# Reading a Designed Interface: A Minibinder Against a DUF306 Domain-Containing Protein

The target is a DUF306 domain-containing protein from *Chitinophaga*.

Target sequence: MISKITLGLVVLMACTSLKKIPDLGGHRWGLVQMQNEKPDSSPVYIQFDTTAHRFSGNAGCNKMSGNYSATGKALTFEEVISTRMACVDTKANERESQLLRLLNNHTYAYDINGATLQLKDSGKVILTFKSF

Starting binder, a minibinder: EEPERFSASGVAGVDLEVVVYPPRYPVEIRYRIDGREGPRFHTRPSYPVRFSPAKLERIARVIPAGERRDSAAYLDALRDAILAP

Co-folded model of the target and the binder:
Amino acid sequence: MISKITLGLVVLMACTSLKKIPDLGGHRWGLVQMQNEKPDSSPVYIQFDTTAHRFSGNAGCNKMSGNYSATGKALTFEEVISTRMACVDTKANERESQLLRLLNNHTYAYDINGATLQLKDSGKVILTFKSF
Amino acid sequence: EEPERFSASGVAGVDLEVVVYPPRYPVEIRYRIDGREGPRFHTRPSYPVRFSPAKLERIARVIPAGERRDSAAYLDALRDAILAP
């Protein structure tokens, strides 16, 4: 006999969960701020495969991929690989190089608040992303 | 200190060069197919990586195996070949 009580609990839990996007997976995270700079019209994004524990995305004009781990509220990026072409926009080259250096072999405290992902080092926001 | 270089010729139709740059030791992959240079790749291993002839052969075989040479799956396969023991 299937219990109606179980269905009621599922509905209640689903209602409370629908207002949050609490995890890293299932989103593309567009870069909106790097250190003290807000890049105009940036194609840069990162996404997380929570099954394989890999991240991927676009660092500028080059694609990137690597490993990540998330333990507690810390996010570690490792072993980044990318294509290596010169972007037409020279600012994009500089931002790409800086992003890859900030990610590779670094650990950040991270927060997800609504559609915003922030990576912090010693309380200072280093990278800010918005889901899209 | 000068970059260290490793090569393999004619494996799976690929002429491969691997360049390791001191002092942080990023690895650059350069290749040619039919005399034409393809896109380069960079990876940044956490430890110094050795490049035996067998590993160079494995890397060279990955290069033409993928449909797109900038997909996450392709990049992951290439990185795994570079970092394998």

Nothing here was measured: the structures are computer models, and every verdict of stronger or weaker binding is itself a prediction.

## The second helix and the loop before it

**Trial 1** made the substitution R79L. R79 sits on the binder's second helix. In the starting design its side chain hydrogen-bonded to the target's N67 and lay against the target's G66, E79 and I81, with the like-charged R54 of the target close by. Leucine is nonpolar and uncharged.

Given R79L, the model would expect binding that is much diminished. It did not settle on a trustworthy placement for the variant, so no new contacts can be read. A likely reason is that leucine can neither replace the hydrogen bond nor offer a positive charge near the target's E79. The starting design stayed the running best.

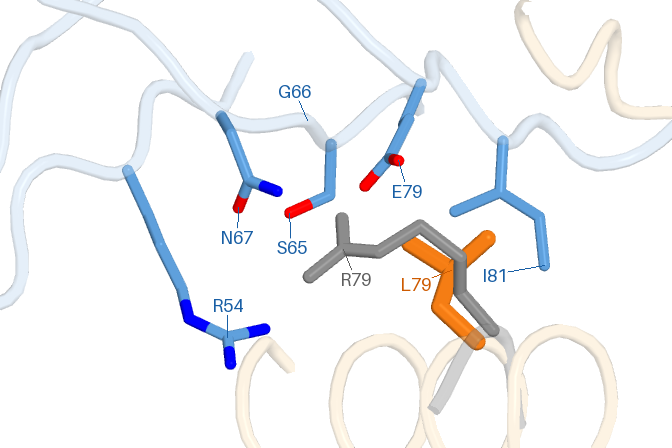
The R79L variant laid onto the earlier design's pose, with the old side chain in gray, the new one in orange and the target's R54, S65, G66, N67, E79 and I81 in blue. Dashes in these pictures mark polar contacts in a single prediction; some don't hold up in repeat predictions, and the text doesn't count them.

**Trial 2** made the substitution D70N, in the loop before that helix. D70 rested against the target's K63. Asparagine is almost the same size as aspartate but carries no charge.

As a variant of the running best, D70N is predicted to be a weaker binder of the target. N70 still touched the target's K63, and its backbone gained a hydrogen bond there. Elsewhere, the salt bridge between the binder's E28 and the target's R84 disappeared. Losing a negative charge beside a lysine probably contributed. The running best was unchanged.

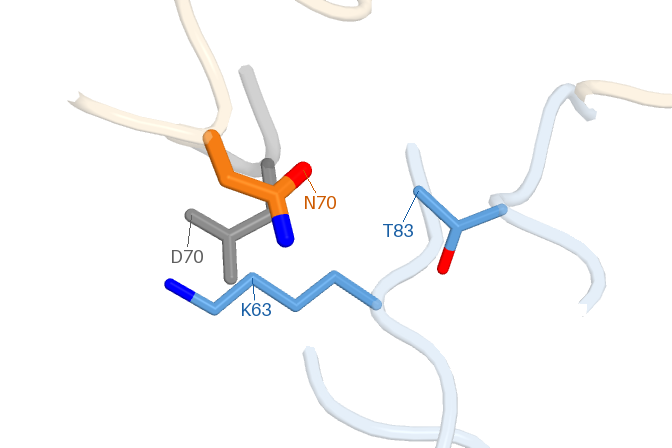
Close-up of D70N with the target's K63 and T83.

**Trial 3** made the substitution L75I, on the second helix. L75 made nonpolar contact with the target's K63, M64 and S65. Isoleucine has the same number of carbons, but it branches closer to the backbone.

Binding of the target by this binder after L75I is predicted to deteriorate greatly. Again the model gave no placement worth interpreting. Since size and polarity barely changed, the side chain's shape is the likeliest culprit, though no contacts are available to confirm it. The starting design remained the running best.

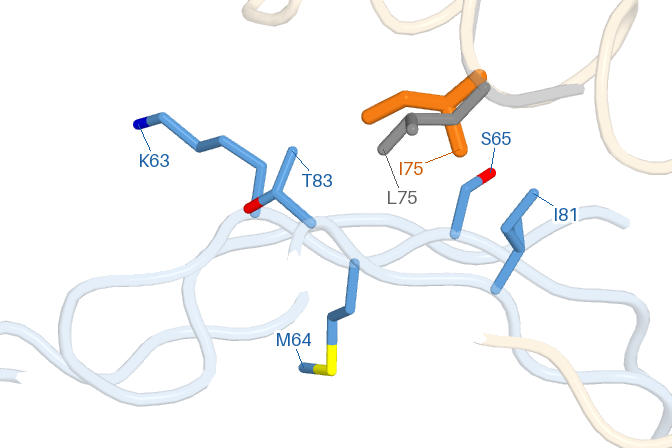
The L75I variant laid onto the earlier design's pose, with the target's K63, M64, S65, I81 and T83.

**Trial 4** returned to the arginine with R79M. The old contacts were those of Trial 1: the hydrogen bond to the target's N67, and contact with its G66, E79 and I81. Methionine is long and flexible like arginine, but uncharged.

Given R79M, the model would expect binding that is much diminished, and once more it offered no reliable pose. Length alone, it seems, does not stand in for arginine's charge and hydrogen bonding. The running best did not change.

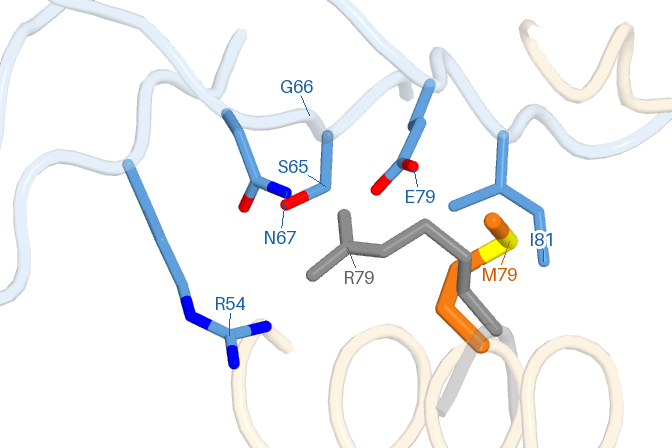
The R79M variant laid onto the earlier design's pose, with the target's R54, S65, G66, N67, E79 and I81.

## Strand 4 and the loop that follows

**Trial 5** made the substitution S46I, in the loop after the binder's strand 4. S46 hydrogen-bonded to the target's N105. Isoleucine is bulkier and has no polar group on its side chain.

As a variant of the running best, S46I is predicted to be a far weaker binder of the target. No dependable pose came with that verdict. The change removed a small hydroxyl group that had a polar partner, which may be the reason. The starting design was kept.

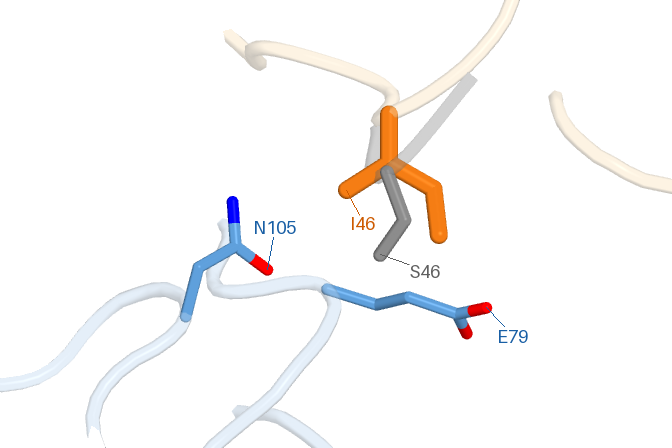
Close-up of S46I with the target's E79 and N105.

**Trial 6** made the substitution F41P, on strand 4. F41 laid its aromatic ring against the target's T83. Proline is smaller, is not aromatic and has a rigid backbone.

Binding of the target by this binder after F41P is predicted to deteriorate greatly, and the model could not place the variant with confidence. The ring was lost, and proline is also a poor fit for a strand; this trial cannot separate the two effects. The running best stood.

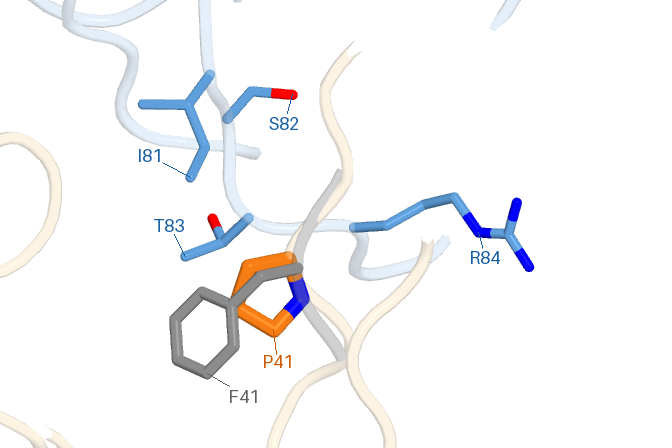
Close-up of F41P with the target's I81, S82, T83 and R84.

**Trial 7** made the substitution R44Q, in the loop just past strand 4. R44 touched the target only through its backbone, which hydrogen-bonded to the target's N104. Glutamine is shorter, polar and uncharged.

Given R44Q, the model would expect binding that is much improved. The backbone hydrogen bond stayed, and Q44 now also rested against the target's N104. Two contacts elsewhere vanished: the binder's E28 lost its salt bridge with the target's R84, and the binder's R79 no longer touched the target's G66. An uncharged side chain may simply suit the neighborhood of N104 better, but one added contact hardly accounts for so large a gain. The design with Q44 became the running best.

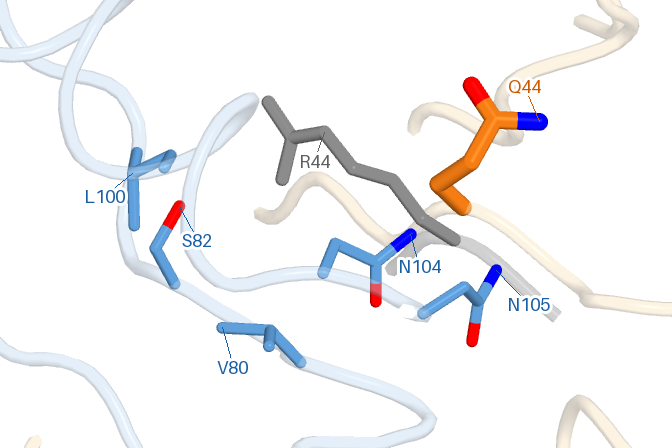
Close-up of R44Q with the target's V80, S82, L100, N104 and N105.

## The second helix revisited

**Trial 8** made the substitution L75F. L75 still touched the target's K63, M64 and S65. Phenylalanine is larger and aromatic.

As a variant of the running best, L75F is predicted to be a far weaker binder of the target. Yet F75 touched more of it, adding I81, S82 and T83 to the old three. The E28 salt bridge with the target's R84 returned, the binder's F41 reached the target's I81, and R79 regained G66; Q44, however, lost its contact with the target's N104. The contact list does not explain the drop. The extra bulk may have come at a cost the list cannot show. The design with Q44 was retained.

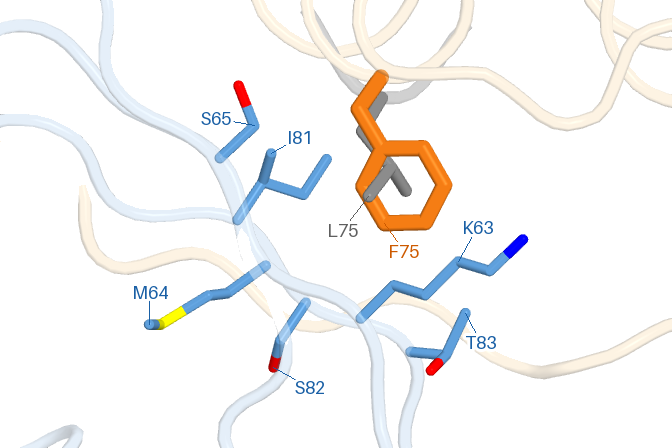
Close-up of L75F with the target's K63, M64, S65, I81, S82 and T83.

**Trial 9** made the substitution R79W. In the running best, R79's side chain hydrogen-bonded to the backbone of the target's E79 and lay against E79 and I81, still near the like-charged R54. Tryptophan is large, aromatic and uncharged.

Binding of the target by this binder after R79W is predicted to deteriorate greatly, without a credible pose to examine. As with leucine and methionine here, the positive charge was gone, which is the simplest shared explanation. The running best was unchanged.

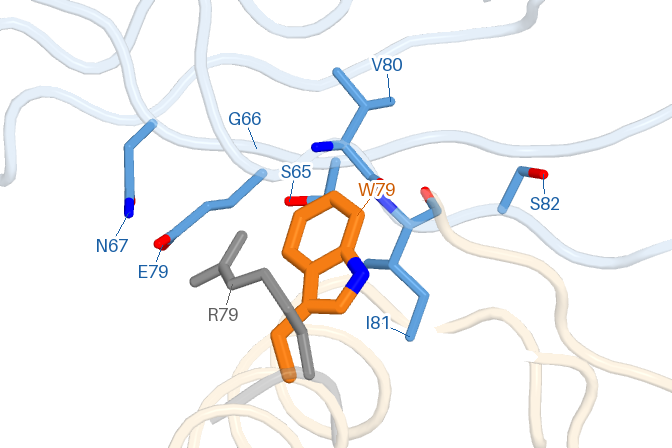
The R79W variant laid onto the earlier design's pose, with the target's S65, G66, N67, E79, V80, I81 and S82.

**Trial 10** made the substitution L78S, also on the second helix. L78 made nonpolar contact with the target's I81. Serine is small and polar.

Given L78S, the model would expect binding that is much diminished. S78 kept only a trace of contact with the target's I81, although the binder's F41 now reached that residue. Serine is probably too short and too polar to replace leucine against an isoleucine. The running best carried on as before.

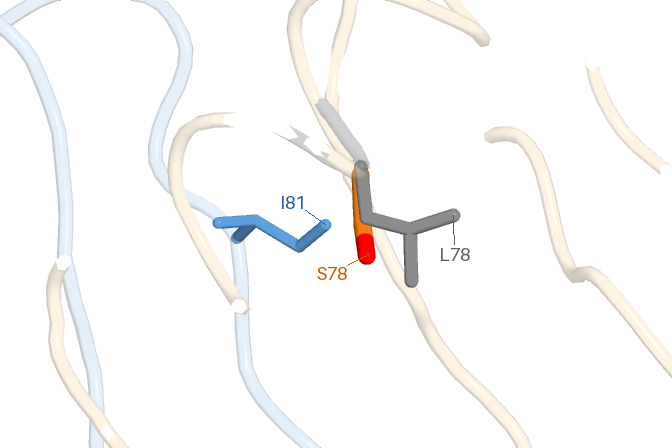
Close-up of L78S with the target's I81.

## Strand 4 and its loop revisited

**Trial 11** made the substitution Q44Y. Q44 held the target's N104 by a backbone hydrogen bond and by contact. Tyrosine brings a large aromatic ring with a hydroxyl group.

As a variant of the running best, Q44Y is predicted to be a stronger binder of the target. Y44 touched both V80 and N104 of the target, and its backbone now hydrogen-bonded to the backbone of V80 instead of to N104. The binder's L75 also gained contact with the target's I81. The broader ring, able to cover a valine as well as an asparagine, likely helped. The design with Y44 became the running best.

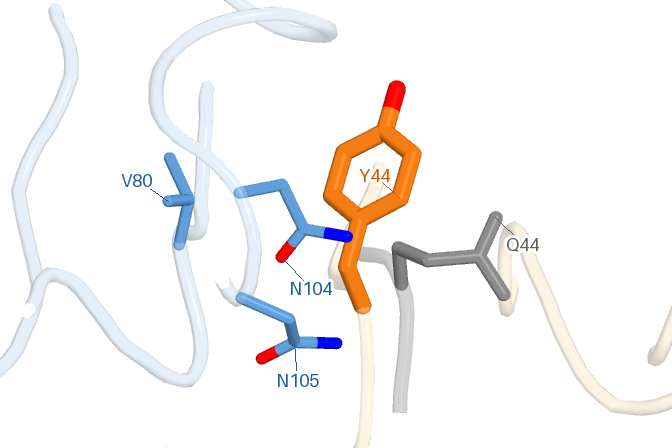
Close-up of Q44Y with the target's V80, N104 and N105.

**Trial 12** made the substitution F41S. F41 lay against the target's T83. Serine is much smaller and has no ring.

Binding of the target by this binder after F41S is predicted to deteriorate. S41 touched the target's I81 rather than T83. Nearby, T43 lost its side-chain hydrogen bond to the backbone of the target's V80, and L75 lost contact with the target's S65. Loss of the aromatic surface is a reasonable explanation. The design with Y44 was kept.

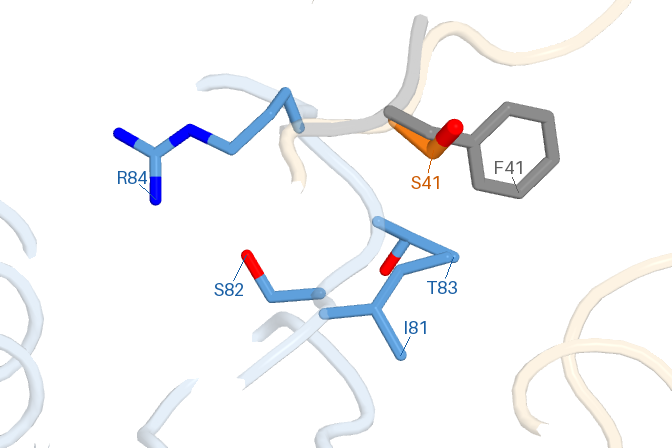
Close-up of F41S with the target's I81, S82, T83 and R84.

**Trial 13** tested the same position with F41Y, which keeps the ring and adds a hydroxyl group.

Given F41Y, the model would expect binding that is essentially unaltered. Y41 touched the target's T83 just as F41 had, and the hydroxyl gained no listed partner. The ring appears to be what matters here. With no gain, F41 stayed in the running best.

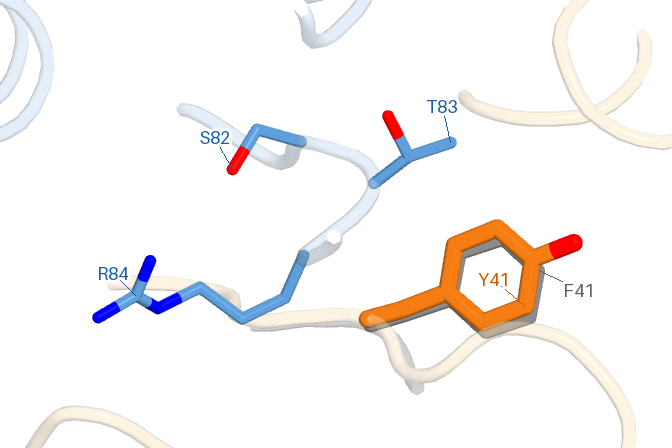
Close-up of F41Y with the target's S82, T83 and R84.

## The helix face and the strand edge

**Trial 14** made the substitution D76F, on the second helix. D76 formed a salt bridge with the target's R54 and hydrogen-bonded to its S65. Phenylalanine gives up both kinds of interaction for a large aromatic ring.

As a variant of the running best, D76F is predicted to be a stronger binder of the target. F76 lay across the target's R54, S65 and G66. The binder's S46 gained contact with the target's E79, while L75 lost M64. The ring's wider contact plausibly outweighed the lost polar bonds, and the binder's D80 still paired with R54. The design with F76 became the running best.

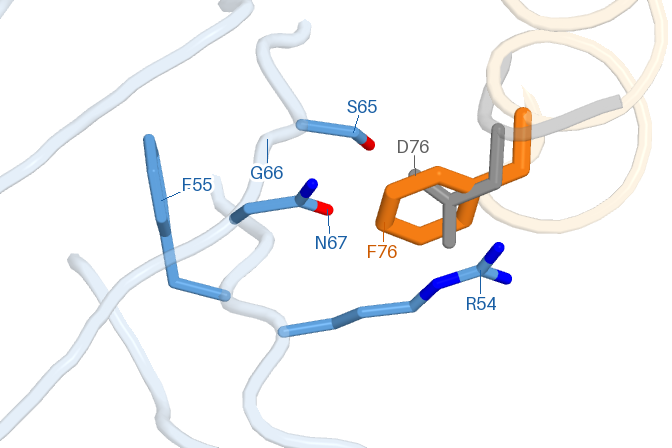
Close-up of D76F with the target's R54, F55, S65, G66 and N67.

**Trial 15** made the substitution H42D, on strand 4. H42 shared a backbone-to-backbone hydrogen bond with the target's S82 and lay against its R84. Aspartate brings a negative charge.

Binding of the target by this binder after H42D is predicted to remain comparable. The old contacts persisted and D42 added a salt bridge with the target's R84, but T43 lost its hydrogen bond to the backbone of V80. The gain and the loss may roughly cancel. H42 was kept.

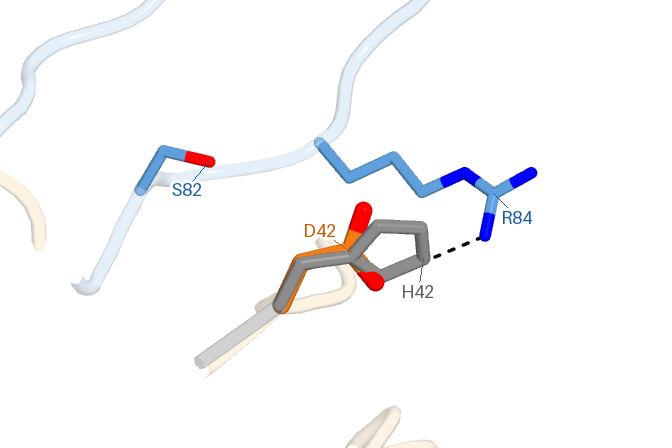
Close-up of H42D with the target's S82 and R84.

**Trial 16** made the substitution F76V. F76 covered the target's R54, S65 and G66. Valine is nonpolar too, but smaller and without a ring.

Given F76V, the model would expect binding that is much diminished. V76 touched only R54. The binder's S46 exchanged its contact with the target's E79 for a hydrogen bond to N105, and L75 exchanged I81 for M64. Valine is probably too small to cover the patch. The design with F76 stayed in place.

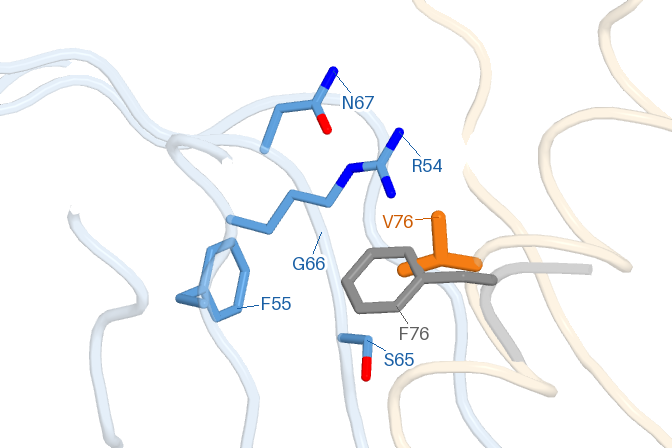
Close-up of F76V with the target's R54, F55, S65, G66 and N67.

## The resulting design

The overall best is the design from Trial 14. It differs from the start by R44Y, reached through glutamine, and D76F, and is predicted to bind far better than the start.

Final binder: EEPERFSASGVAGVDLEVVVYPPRYPVEIRYRIDGREGPRFHTYPSYPVRFSPAKLERIARVIPAGERRDSAAYLFALRDAILAP

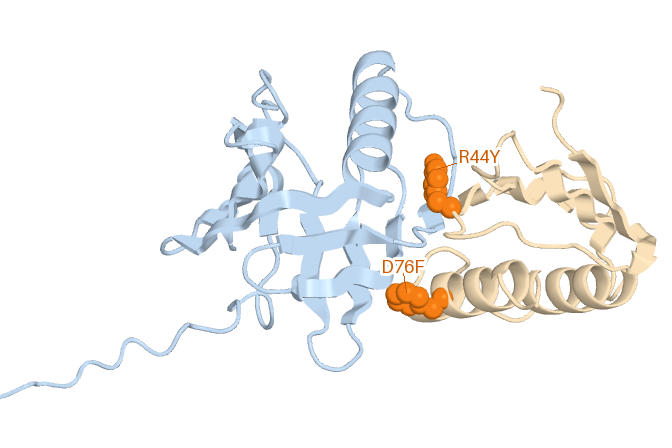
The whole final complex, with the target in pale blue, the binder in pale orange and the side chains that differ from the start as orange spheres.

## What this target wants from a binder

On the second helix, the predictions favor arginine at 79, beside the target's E79 and I81; three uncharged replacements all fared far worse. They favor leucine at 75, where both a differently branched and a larger side chain failed, and leucine rather than serine at 78, against the target's I81. At 76 they favor a broad aromatic ring over the target's R54, S65 and G66; aspartate was weaker and valine much weaker.

On strand 4, position 41 calls for an aromatic ring, with phenylalanine and tyrosine about equal. Position 42 tolerates histidine or aspartate. In the loop beyond, position 44 favors tyrosine over glutamine, and glutamine over arginine, near the target's V80 and N104. Single trials also favor serine over isoleucine at 46 and aspartate over asparagine at 70, beside the target's K63.

What to avoid, then, is removing the arginine at 79, shrinking the nonpolar and aromatic contacts, or assuming that more contacts mean stronger binding: phenylalanine at 75 touched more of the target and was still predicted to be far worse.